The starting design was a 64-residue minibinder whose two helices lay along a helix near the N-terminus of its target, the flagellar protein FliJ from Nitrospiria.

Starting design: SIEEYIEELLEKLSELIEMGEEEVREMKEEGASKEDIYEVASMWAALERQLVSIIERYIALALS

Target: MNWTTLLRFRKQVEDLAREEVVLAEWRKSQIRSKRDDLMIEMEAVATELEQRIRVGIDNMIAEQRYQWMDRISTAIEQQSQQIQDVEDKLAGLRATLKKAHHARRVVELVIAKKEEEVMQKVATQEQQMQEDVTAHAYATSQLEEMTQ

Modelled complex:
Amino acid sequence: MNWTTLLRFRKQVEDLAREEVVLAEWRKSQIRSKRDDLMIEMEAVATELEQRIRVGIDNMIAEQRYQWMDRISTAIEQQSQQIQDVEDKLAGLRATLKKAHHARRVVELVIAKKEEEVMQKVATQEQQMQEDVTAHAYATSQLEEMTQ
Amino acid sequence: SIEEYIEELLEKLSELIEMGEEEVREMKEEGASKEDIYEVASMWAALERQLVSIIERYIALALS
């Protein structure tokens, strides 16, 4: 596998590591949105219950509302735990992306150095060619003078 | 949108498959050993499987 092919492969490894991070971030955002919706629902239930208590409420209906709020609270805790789990996974995914980035970068630097070495050799060869042309022109001129 | 992004990932999967096939073809033309060709093909196949898994999870998000 030559250096150019290795670079192509390492770019794909890095791209997919980046996609893993993006996917996990989207998953976390989705869980946060669901938790936010549950928090809004909890506030609404609590507000409605408070108003009904002021006016007079049947004990059985009050108990149903408290049980509903408890179920929402449990769901919020579950979403919060899932967010923490995704954050833990993200730390590992970001570390993997960082390693993939550095691996790709190393190959780029090797290729750049090899290209620089080639350009230096070409410049040296062009300088020598110009010196040879100048020397030939001078020798030719001297020969012409001698045969006059 | 997530649906547009899924379409982009499907295009990337096709490109990834073509990249792997091209490298294997070049190795065969250069006379690489069957063992070396298998190893490289396996490396590209692993990336292809990873991208398929990513796409499947994006589809699951879109349907949730």
């Amino acid at each position: 596998m030559n250096w150019t092919t290795l670079l192509r492969f390492r770019k794909q490894v890095e791209d997919l590591a980046r996609e893993e991070v993006v996917l996990a971030e989207w998953r976390k955002s989705q869980i946060r949105s669901k938790r936010d919706d549950l928090m809004i629902e909890m506030e609404a239930v609590a507000t409605e219950l408070e108003q009904r208590i002021r006016v007079g409420i049947d004990n059985m209906i009050a108990e149903q509302r408290y049980q509903w709020m408890d179920r929402i609270s449990t769901a919020i805790e579950q979403q919060s735990q899932q967010i923490q789990d995704v954050e833990d996974k993200l730390a590992g995914l970001r570390a993997t992306l960082k390693k993939a980035h550095h691996a790709r970068r190393v190959v780029e630097l090797v290729i750049a150095k090899k290209e620089e070495e080639v350009m230096q050799k070409v410049a040296t060869q062009e300088q020598q060619m110009q010196e040879d042309v100048t020397a030939h022109a001078y020798a030719t001129s001297q020969l012409e003078e001698m045969t006059q | 949108s997530i649906e547009e992004y899924i379409e982009e990932l499907l295009e990337k999967l096709s490109e990834l498959i073509e990249m792997g096939e091209e490298e294997v073809r070049e190795m065969k033309e250069e006379g690489a050993s069957k063992e070396d060709i298998y190893e490289v093909a396996s490396m590209w196949a692993a990336l292809e499987r990873q991208l398929v898994s990513i796409i499947e999870r994006y589809i699951a998000l879109a349907l949730s």

The binder's first helix made polar contacts with target Gln12, Asp15 and Glu19, while its second covered a hydrophobic stripe of target Phe9, Val13, Leu16, Leu23 and Trp26. All structures and binding outcomes here were computed, not measured. Each trial modified the best design so far, called the current lead.

Trial 1 combined K12I, E22K and L47E. Binder Lys12 had bonded to target Gln12 and Asp15, Glu22 had grazed target Arg8, and Leu47 had rested against target Phe9, Val13 and Leu16. For this variant, predicted affinity fell sharply. No reliable pose emerged. Putting a charge into the hydrophobic stripe was a plausible cause, though the changes were not tested separately.

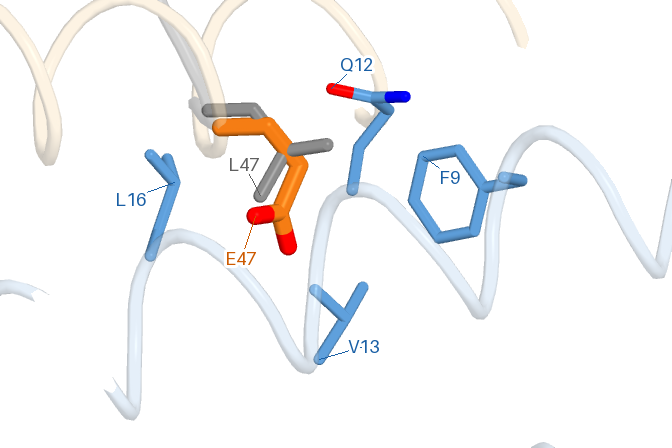
L47E laid onto the earlier pose, with the old side chain gray, the new one orange, and target Phe9, Gln12, Val13 and Leu16 blue. Only one of the repeated predictions is pictured each time, with dashes for its possible hydrogen bonds; the description keeps to bonds found in a majority of the models.

Trial 2 made M19A, E23W and L51F, replacing residues that touched target Gln12, Thr5 and Leu16, respectively. Once these were introduced, the design became a weaker binder in the prediction. Its placement was too uncertain for contacts to explain why.

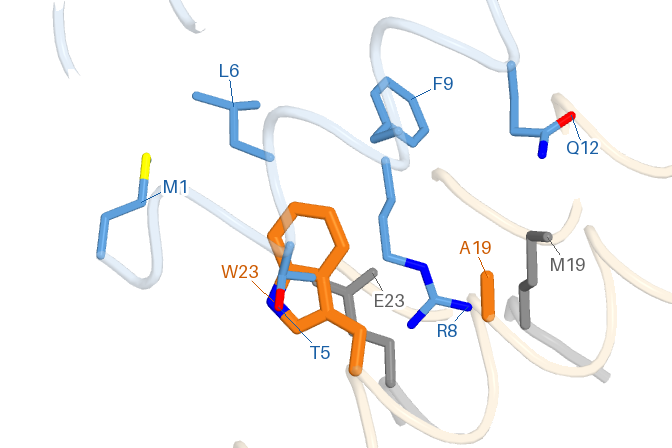
E23W and M19A near target Thr5, Arg8, Phe9 and Gln12.

Trial 3 altered the second helix with D36E, Y38A and Q50H. Of the old residues, only Gln50 had a steady partner, target Leu16. The trio was expected to improve binding and became the current lead. Binder His50 kept that contact and added a hydrogen bond to target Glu20, a likely but unproven source of the gain. Binder Glu23 also gained a hydrogen bond to target Thr5.

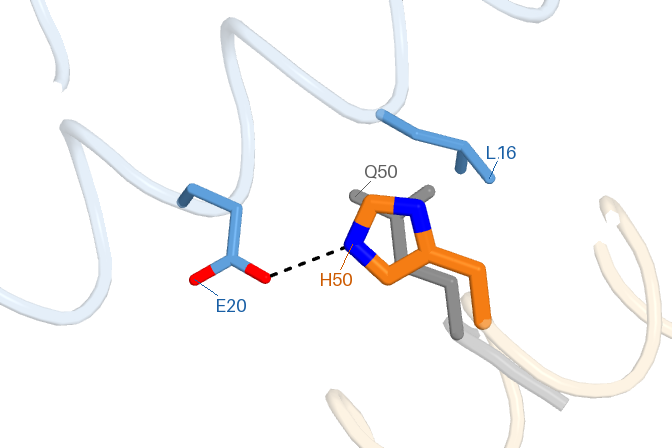
Q50H with target Leu16 and Glu20.

Trial 4 brought K12R, L16S and E23Q to the first helix, where Lys12 had engaged target Gln12 and Asp15, Leu16 target Gln12, and Glu23 target Thr5 and Arg8. The computed verdict was reduced binding. Binder Ser16 hydrogen-bonded to target Gln12, but Arg12 found no steady partner and Gln23 merely leaned on target Thr5. The lost charge pairing may have contributed.

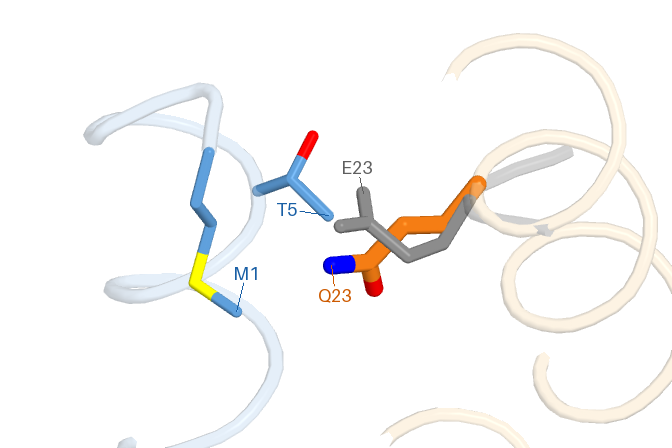
E23Q near target Met1 and Thr5, with the old binder laid onto the new pose.

Trial 5 paired I2V with H50D. Binder Ile2 had touched target Trp26, and His50 target Leu16 and Glu20. Carrying both changes, the modelled complex appeared far less stable than the current lead's. There was no dependable pose, but an aspartate beside target Glu20 would probably be repelled.

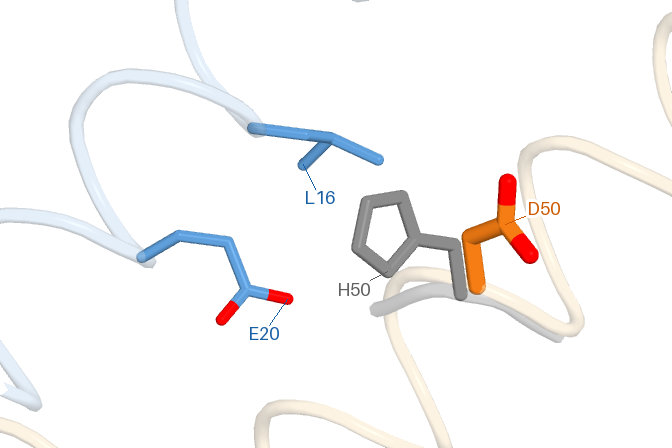
H50D with target Leu16 and Glu20.

Trial 6 made W44F, where the binder's tryptophan had lain against target Phe9 and Gln12. The takeaway was that predicted binding deteriorated. Phe44 made no lasting contact, the pose shifted, and binder Lys12 lost its hydrogen bond to target Gln12. The larger indole ring probably helped seat the binder.

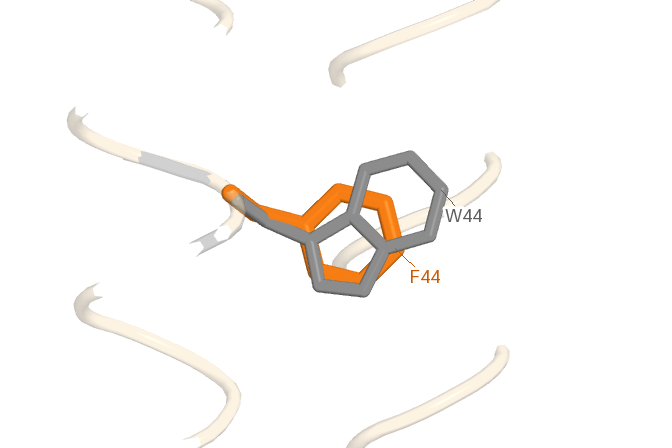
W44F, with the old binder laid onto the new pose.

Trial 7 tried Y5K, replacing a first-helix tyrosine that hydrogen-bonded to target Glu19. Predicted affinity rose greatly, and the change was carried forward. Binder Lys5 formed a salt bridge with that glutamate and lay against target Trp26. Lysine seemed to suit both neighbours, offering a positive tip to the acid and a hydrocarbon stem to the ring.

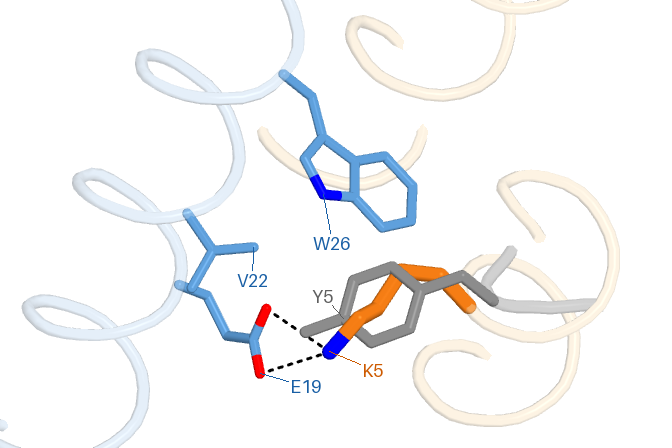
Y5K with target Glu19, Val22 and Trp26.

Trial 8 made I54D in the second helix, where isoleucine had nestled against target Glu19 and Glu20. With this change, the modelled design became a far weaker binder. It adopted a different pose in which Asp54 had no steady contact, probably because an acid was repelled where a nonpolar side chain had fitted.

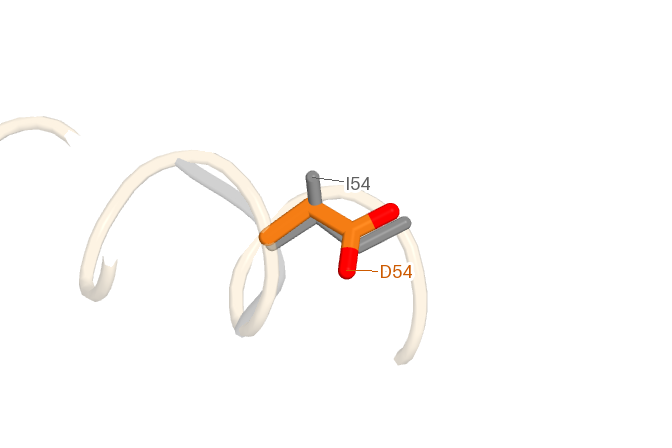
I54D, with the old binder laid onto the new pose.

Trial 9 introduced L61R at a binder leucine that met target Trp26, Arg27 and Gln30. It was expected to weaken binding severely. Arg61 still reached the first two, but brought its positive charge close to target Arg27, a likely source of repulsion. It no longer held target Gln30, and binder Ser64 also lost its hydrogen bond there.

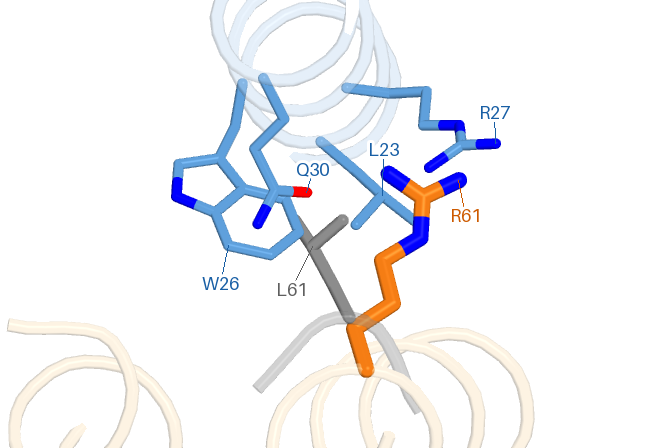
L61R with target Leu23, Trp26, Arg27 and Gln30.

Trial 10 joined W44I and L47M, at the binder residues that together covered target Phe9, Gln12, Val13 and Leu16. The predicted verdict was reduced binding. Ile44 touched only target Phe9, while Met47 traded target Val13 for Gln12. Both replacements were hydrophobic, suggesting that shape mattered too.

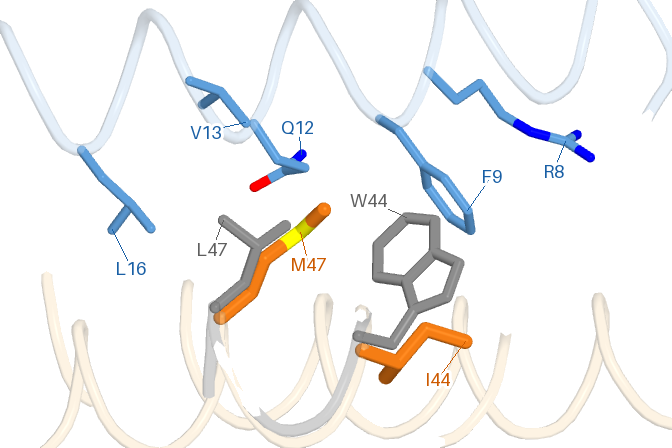
L47M and W44I near target Phe9, Gln12, Val13 and Leu16.

Trial 11 combined M27A and Y58F. Binder Met27 had no regular partner, while Tyr58 had touched target Leu23 and Trp26 and hydrogen-bonded to the former's backbone. With this pair, the computed complex appeared more stable, and the variant became the current lead. Phe58 gave up the hydrogen bond but extended its packing to target Val22, and binder Glu23 and Glu26 formed salt bridges with target Arg8. A plain ring may have suited the nonpolar patch, though neither change was tested alone.

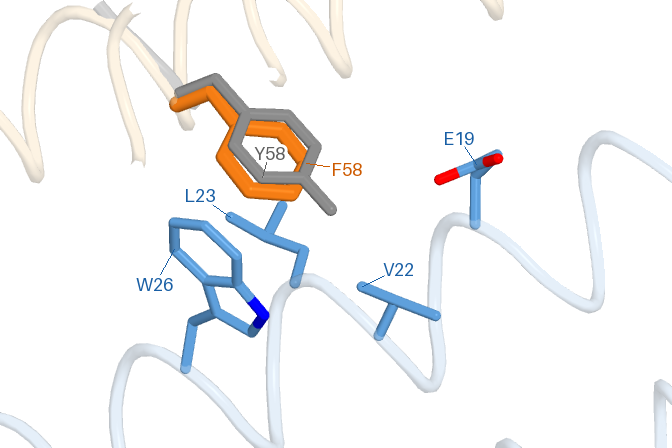
Y58F with target Glu19, Val22, Leu23 and Trp26.

Trial 12 tested R57N. The binder's arginine had paired with target Glu20, touched target Leu23 and sat near target Lys89. Here, predicted binding held about steady, and the change was not kept. Asn57 retained only the leucine contact, so losing an attraction and a repulsion together may have evened out.

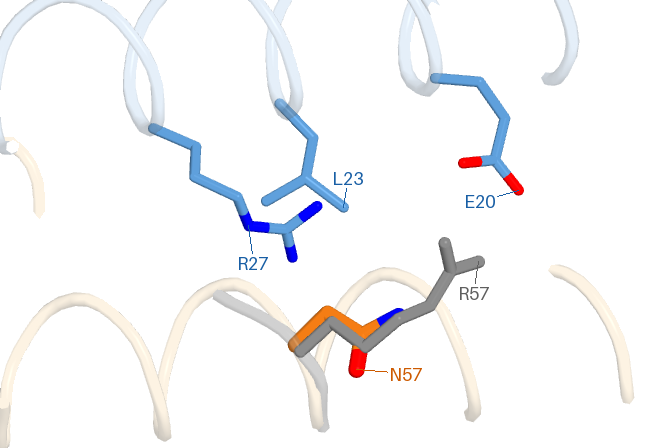
R57N with target Glu20, Leu23 and Arg27.

Trial 13 made L9Y, K12L and S64E. Binder Leu9 had contacted target Glu19, Lys12 target Gln12 and Asp15, and the terminal Ser64 target Gln30. Computed affinity fell steeply, with no trustworthy pose to inspect. Leucine could not have reproduced the lysine's polar bonds, which offered one possible explanation.

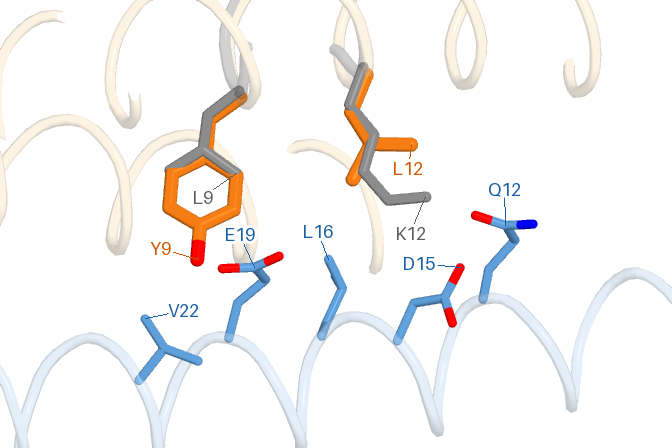
K12L and L9Y laid onto the earlier pose, near target Gln12, Asp15 and Glu19.

Trial 14 introduced I2Q where the binder's isoleucine had leaned on target Trp26. The design became neither a clearly tighter nor a weaker binder in the prediction, so the current lead stood. Gln2 touched the same ring, suggesting that this edge position tolerated a polar side chain.

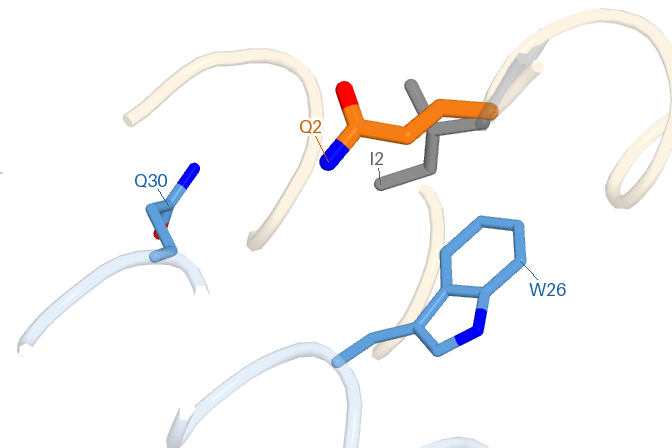
I2Q with target Trp26 and Gln30.

Trial 15 paired E23T with M43Y. Binder Glu23 had met target Thr5 and Arg8, and Met43 target Met1 and Phe9. The pair was expected to leave binding much as it was, and was not adopted. Thr23 only brushed the glutamate's partners, and Tyr43 kept target Phe9. The salt bridge from binder position 23 thus seemed dispensable, unless the tyrosine compensated.

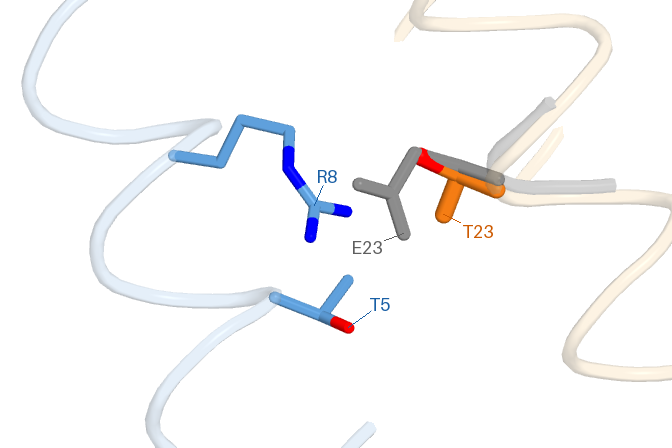
E23T with target Thr5 and Arg8.

Trial 16 combined E23Y, at that same glutamate, with L51F, at a leucine resting on target Leu16. The modelled verdict was reduced binding. Tyr23 still touched target Thr5, but the salt bridges to target Arg8 disappeared, and Phe51 only skimmed target Asp15, Leu16 and Glu19. As in trial 2, aromatic rings at both positions may have fitted poorly, with neither separately to blame.

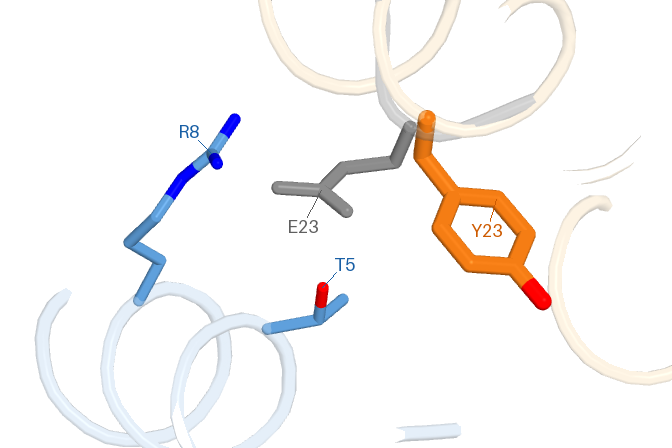
E23Y with target Thr5 and Arg8.

The best design overall came from trial 11. It carried Y5K, M27A, D36E, Y38A, Q50H and Y58F, and was predicted to bind far better than the start, with a confidently modelled interface.

Final design: SIEEKIEELLEKLSELIEMGEEEVREAKEEGASKEEIAEVASMWAALERHLVSIIERFIALALS

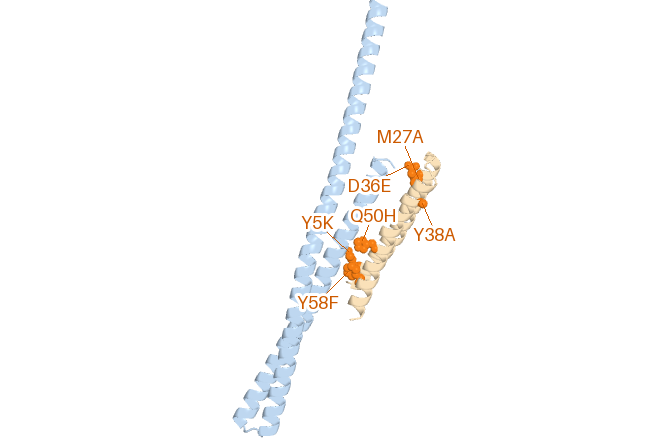
The whole final complex, with the target pale blue, the binder pale orange, and side chains that differ from the start as orange spheres.

The predictions favored a binder that covered the target's hydrophobic stripe and its margins with well-fitted nonpolar side chains: Trp44, Leu47, Leu51, Ile54, Phe58 and Leu61. Alongside these, they favored partners for the target's acids, most clearly binder Lys5 for target Glu19 and, on the evidence of combined changes, Lys12 for target Asp15 and His50 for target Glu20. Binder positions 2 and 57 tolerated neutral polar replacements. The predictions argued against shrinking binder Trp44 or placing like charges together, as with an acid at binder position 54 or arginine at 61, and, less certainly, against acids at 47 and 50 or aromatic rings at both 23 and 51.